# Designing a minibinder for a Pseudomonas DUF3775 protein

Target, a DUF3775 domain-containing protein from Pseudomonas: MTYVLKQLSAAEIRRIGDLSRAMIEDGPSVVRIGELDLDRVFNRTPEEAALADGISALSREKKLELIALTYFGRGDASDEEPEAGIARLRRIFERDSDEEIADKIVGKSPALASYLDNALAKIEA

Starting minibinder, 91 residues: SEEEDKETEQQLKDIEKVLKLLEKMLKEAKETKDKKKKRKIKRNIFKLLAILKRAFIAIAAKGELPKEIQKLYDKNLARYNKIKEELKKMR

The site includes an exposed target loop around Ile33 and a hydrophobic patch formed by Leu36, Leu38, Val41 and Phe42. The starting binder covers these with its first two helices, and also reaches the target's Pro110 and the acidic Glu48, Glu99 and Asp103.

Every structure and effect on binding here is a computed estimate, plausible but unmeasured. Each design is compared with the parent sequence, meaning the best design so far.

## The Ile33 loop and the acidic residues

Q: What does D14Y do in the binder's first helix?

A: It is predicted to weaken binding and is dropped. Binder Asp14 rests against target Ile33 and Gly34, whereas the tyrosine design cannot be placed reliably. The ring may be too bulky so near the loop's backbone.

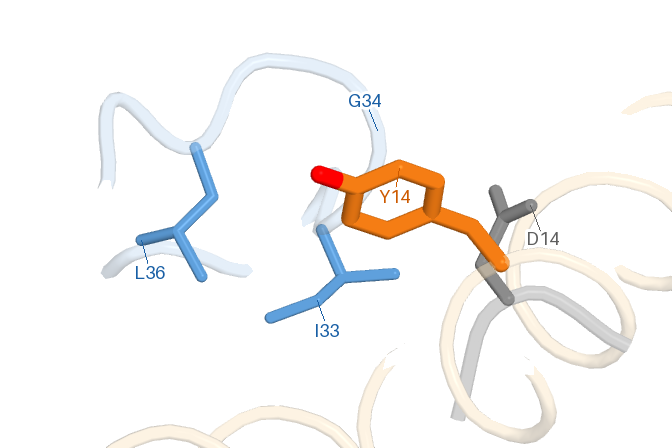
D14Y beside target Ile33, Gly34 and Leu36, with the old side chain gray, the new one orange and target residues blue. These views use one predicted model apiece and draw its polar contacts as dashes; the description keeps to bonds found in a majority of the models.

Q: How does R39W fare in the second helix?

A: It is predicted to be tolerated, without gain, so the parent sequence stays. Binder Arg39 forms a salt bridge with target Asp103. Tryptophan instead hydrogen-bonds to that residue's backbone and lies against it and Gly107. Elsewhere, binder Arg54 gains a hydrogen bond to the backbone of target Pro28, while binder Leu21 and Met25 leave target Leu38 and Phe42. The gains and losses may cancel.

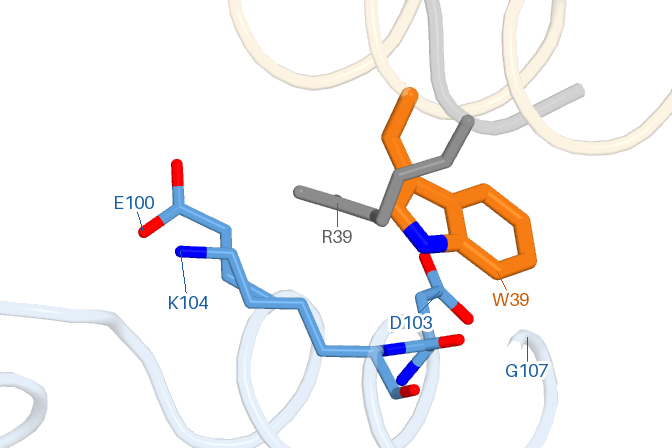
R39W with target Glu100, Asp103, Lys104 and Gly107.

Q: What follows from F46L/K47R, neighbours in the second helix?

A: Predicted affinity falls, and neither edit is kept. In the parent sequence, Phe46 touches target Pro110, while Lys47 lies along target Val41 and pairs with Glu48. Although the edits preserve hydrophobicity and charge, the binding mode becomes uncertain. Side-chain shape may matter, but either edit could be responsible.

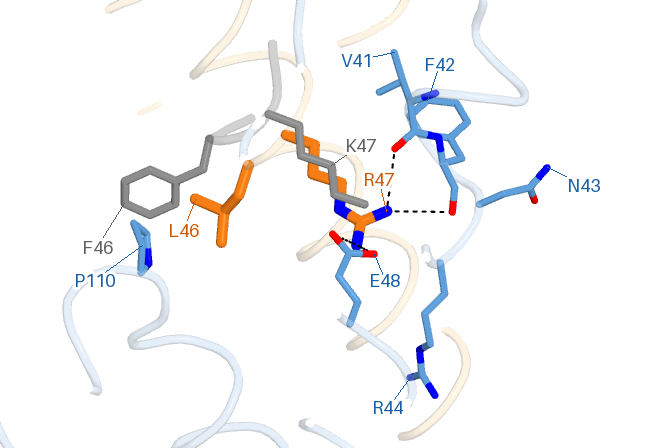
F46L/K47R with target Val41, Phe42, Asn43, Arg44, Glu48 and Pro110.

Q: What does D14G do in the first helix?

A: It is predicted to strengthen binding and joins the parent sequence. Glycine only grazes target Ile33 and Gly34, where aspartate sat snugly. Binder Arg39 gains a salt bridge to target Glu100, and binder Arg43 pairs with target Glu48 and meets Gly107, though binder Ala55 loses target Ile33. Taken with the tyrosine result, this suggests that less bulk here lets the binder settle closer to the acidic residues.

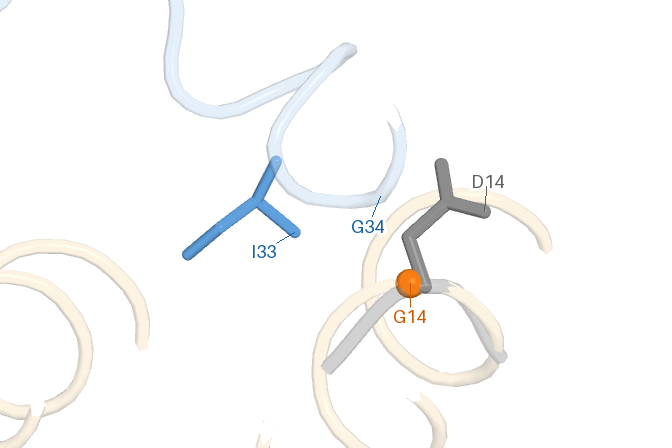
D14G with target Ile33 and Gly34, the old binder superimposed on the new pose.

## The hydrophobic patch, Pro110 and the periphery

Q: What is the effect of L21M/N44V, spanning the first two helices?

A: The pair is predicted to be severely damaging and is discarded. Binder Leu21 and Asn44 contact target Leu38 and Phe42 respectively, but the edited binder has no dependable placement. Valine might seem a natural partner for an aromatic ring, yet its branched side chain suits helices poorly. That is one possible cause, and the methionine is another.

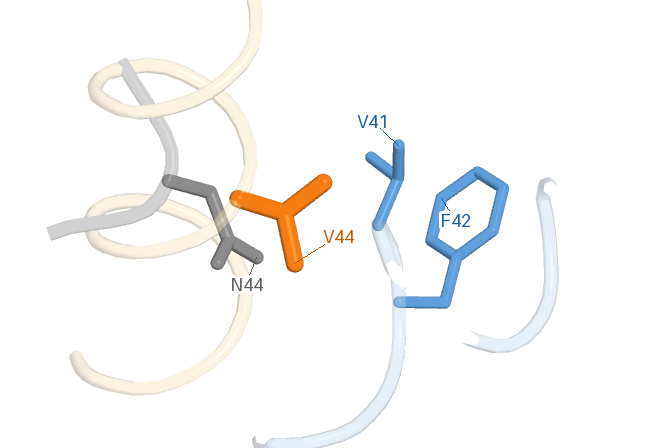
N44V with target Val41 and Phe42.

Q: How does I15K/F46V, in the same two helices, compare?

A: This design is expected to be a much weaker binder and is set aside. In the parent sequence, Ile15 meets target Ile33, and Phe46 covers target Lys108, Pro110 and Ala111. No trustworthy arrangement emerges after the edits. A charge beside a hydrophobic side chain could be costly, as could valine replacing the ring.

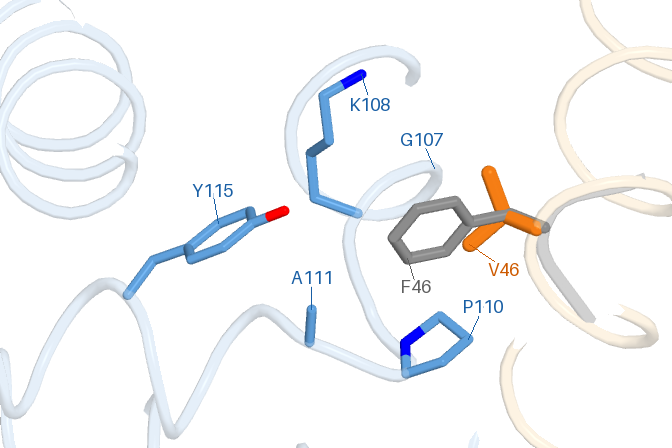
F46V with target Gly107, Lys108, Pro110, Ala111 and Tyr115, the variant superimposed on the earlier design's pose.

Q: What about A60K/E64K, in the second helix and the following loop?

A: Predicted affinity is about unchanged, and the edits are not kept. Neither position touches the target consistently before or after, which probably explains why the added positive charge matters little.

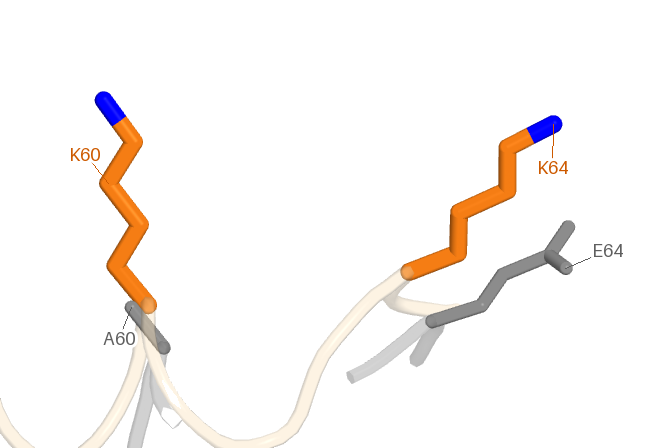
A60K/E64K, with no target residue near enough to draw.

Q: What happens with F46N in the second helix?

A: The edit is predicted to be advantageous and is carried forward. Asparagine gives up the ring's contacts with target Lys108 and Ala111, still touches Pro110, and hydrogen-bonds to the backbone of Gly107. An exposed backbone offers polar partners, so a small amide may suit this spot better than a hydrophobic group. The leucine and valine tried earlier, both alongside other edits, have side chains that cannot make this bond.

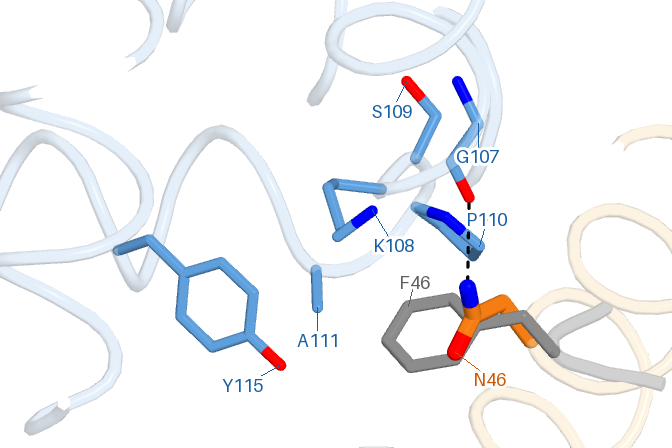
F46N with target Gly107, Lys108, Ser109, Pro110, Ala111 and Tyr115.

## The edges of the interface

Q: What does R91D do at the binder's C-terminus?

A: Predicted affinity rises, and the edit enters the parent sequence. Arg91 has no lasting contact with the target. Asp91 forms salt bridges with target Arg74 and Lys108 and rests against Tyr71, hydrogen-bonding to it through both backbone and side chain. Reversing the charge plausibly lets the tail settle on a basic patch that would repel arginine.

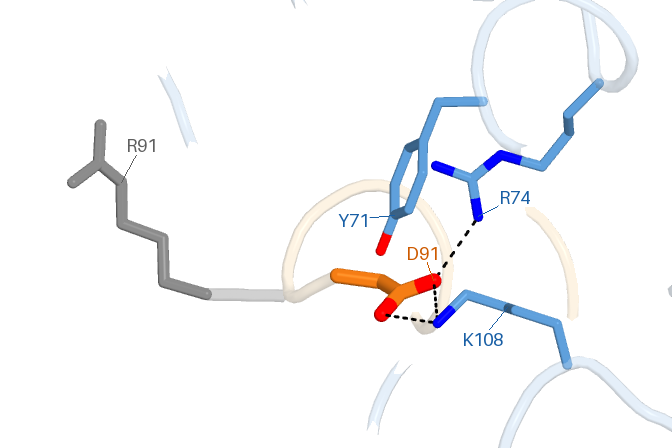
R91D with target Tyr71, Arg74 and Lys108, the old binder superimposed on the new pose.

Q: How does T8V/K42A fare in the first and second helices?

A: The design is expected to be a stronger binder and becomes the parent sequence. Neither position contacts the target steadily, before or after. Elsewhere, binder Gln11 and Val18 come against target Ile33, with Gln11 also hydrogen-bonding to its backbone. Binder Ile51 leaves that residue, and hydrogen bonds are lost from binder Lys17 to target Gly34 and from the Asp91 side chain to target Tyr71. The benefit appears indirect and cannot be assigned to either edit.

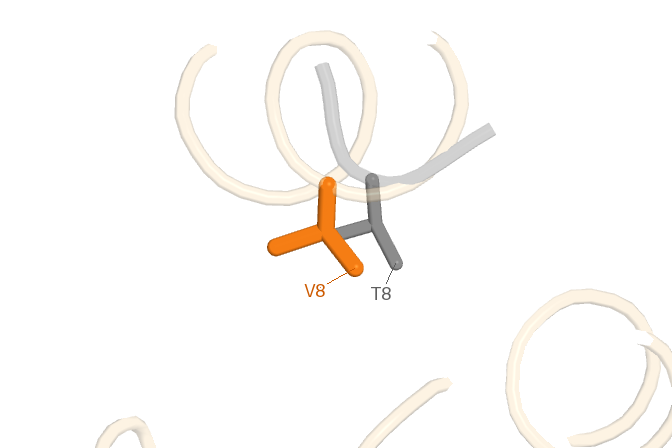
T8V, with no target residue near enough to draw.

## The central helical face and its flanks

Q: What comes of N44F/A55Y in the second helix?

A: The pair is predicted to weaken binding greatly and is dropped. In the parent sequence, Asn44 touches target Phe42, and Ala55 is back against target Ile33. Phe44 adds target Val41, while Tyr55 adds target Arg32 and a hydrogen bond to the Val31 backbone. Nearby polar contacts shift, and binder Leu21 and Met25 lose target Leu38 and Phe42. The larger side chains may prop the first helix off the patch, although R39W loses the same contacts without a net penalty.

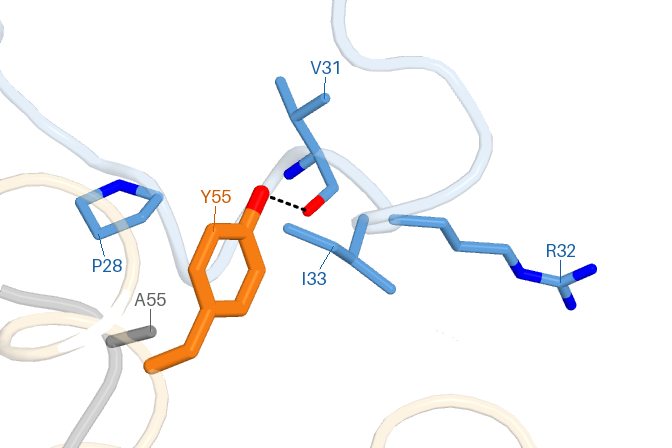
A55Y with target Pro28, Val31, Arg32 and Ile33.

Q: What does R54P do in the second helix?

A: It is predicted to be tolerated, but is not adopted. Binder Arg54 only brushes target Ile24 and Pro28, and proline makes no persistent contact, so little is lost. Proline usually disrupts helices, and the contacts do not explain why it costs nothing evident here.

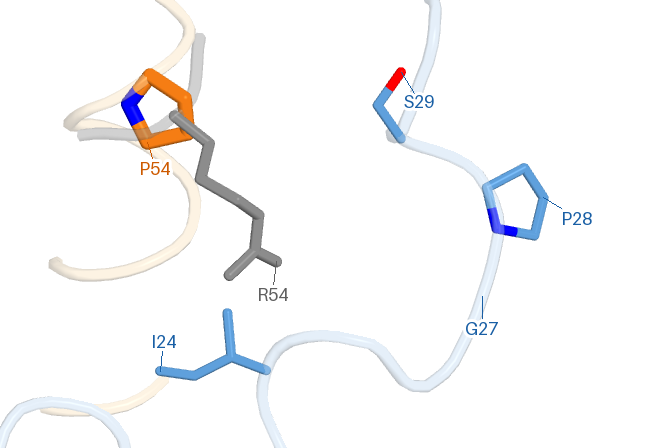
R54P with target Ile24, Gly27, Pro28 and Ser29.

Q: How does L48R, midway along that helix, compare?

A: Predicted affinity falls sharply, so leucine stays. Binder Leu48 sits against target Phe42, and with arginine the binder cannot be positioned with any certainty. The likely reason is the cost of burying a charge against the hydrophobic patch.

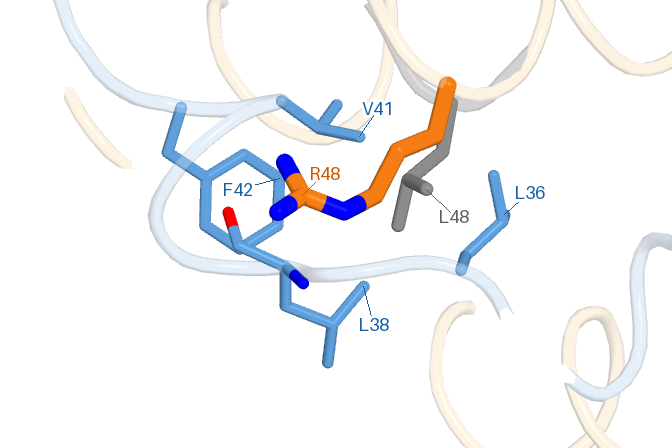
L48R with target Leu36, Leu38, Val41 and Phe42, the variant superimposed on the earlier design's pose.

Q: What is the effect of R54N in the same helix?

A: Predicted binding hardly changes, and the parent sequence stands. Asparagine loses arginine's faint contact with target Ile24 and Pro28. Together with the proline design, this suggests that position 54 contributes little.

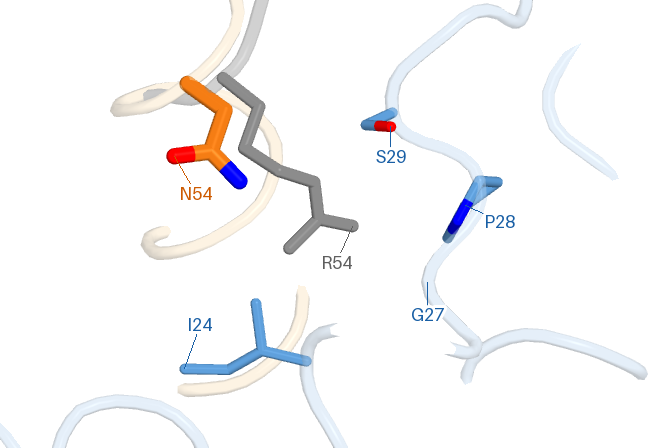
R54N with target Ile24, Gly27, Pro28 and Ser29.

Q: What happens with R39V, early in the second helix?

A: It is predicted to be neutral and is not kept. Binder Arg39 now forms salt bridges with target Glu100 and Asp103 and lies against Lys104. Valine loses the bridges but still touches Asp103 and Lys104, while binder Arg43 replaces Lys47 in bonding to the backbone of target Phe42. As with tryptophan, the charge seems dispensable, perhaps because water competes with exposed salt bridges.

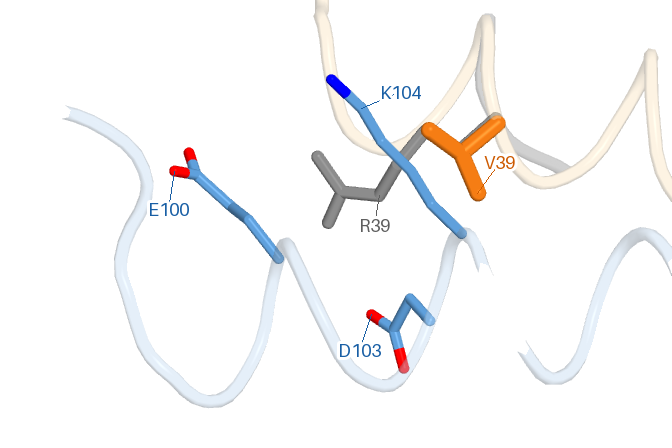
R39V with target Glu100, Asp103 and Lys104.

Q: What does L21G do in the first helix?

A: It is predicted to be damaging and is discarded. Binder Leu21 meets target Leu38, which glycine cannot reach. Lost hydrophobic contact and a more flexible helix could both contribute.

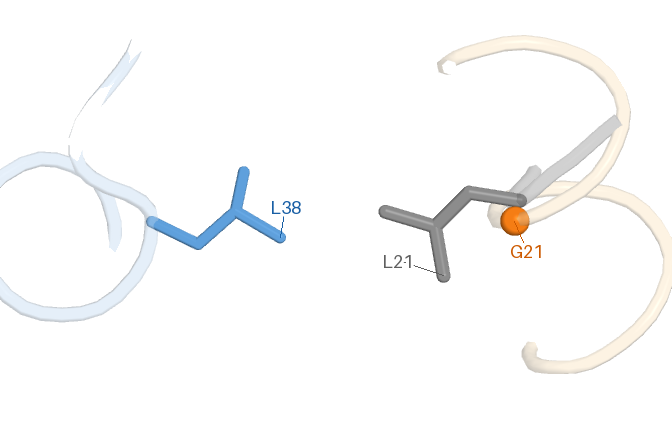
L21G with target Leu38.

Q: How does L52F fare in the second helix?

A: The design is expected to be a weaker binder, so leucine remains. Both side chains contact target Ile33, but with phenylalanine, target Leu38 meets binder Leu48 and loses binder Leu21. The ring may disturb the fit of the helices over the patch.

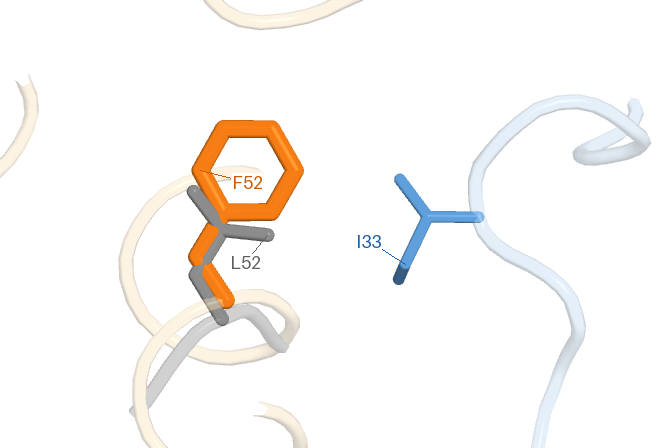
L52F with target Ile33.

## The whole interface

The best design carries T8V/D14G/K42A/F46N/R91D. It is predicted to bind far more strongly than the starting binder, and its interface is modelled with confidence.

Its sequence: SEEEDKEVEQQLKGIEKVLKLLEKMLKEAKETKDKKKKRKIARNINKLLAILKRAFIAIAAKGELPKEIQKLYDKNLARYNKIKEELKKMD

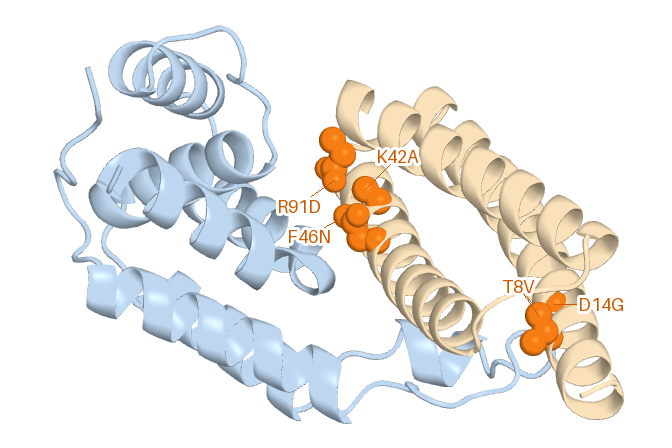
The final complex, with the target pale blue, the binder pale orange and side chains that differ from the start as orange spheres.

The predictions favor a hydrophobic core of moderately sized side chains. Binder Ile15, Val18, Leu52 and Ala55 surround target Ile33. Binder Leu21 meets target Leu38, binder Met25, Leu48 and the polar Asn44 meet target Phe42, and binder Ile51 covers target Leu36 and Val41.

Around this core, they favor glycine at binder position 14, an asparagine at 46 that bonds to the backbone of target Gly107, and an acidic residue at 91 near target Lys108. The best design also bonds binder Gln11 to the target loop's backbone and pairs binder Arg43 and Lys47 with target Glu48. Binder positions 39, 54, 60 and 64 appear permissive.

The predictions disfavor aromatic bulk at binder positions 14 and 52, arginine at 48 and loss of the side chain at 21. Lysine at 15 and large rings at 44 and 55 also look risky, though that evidence comes only from paired edits.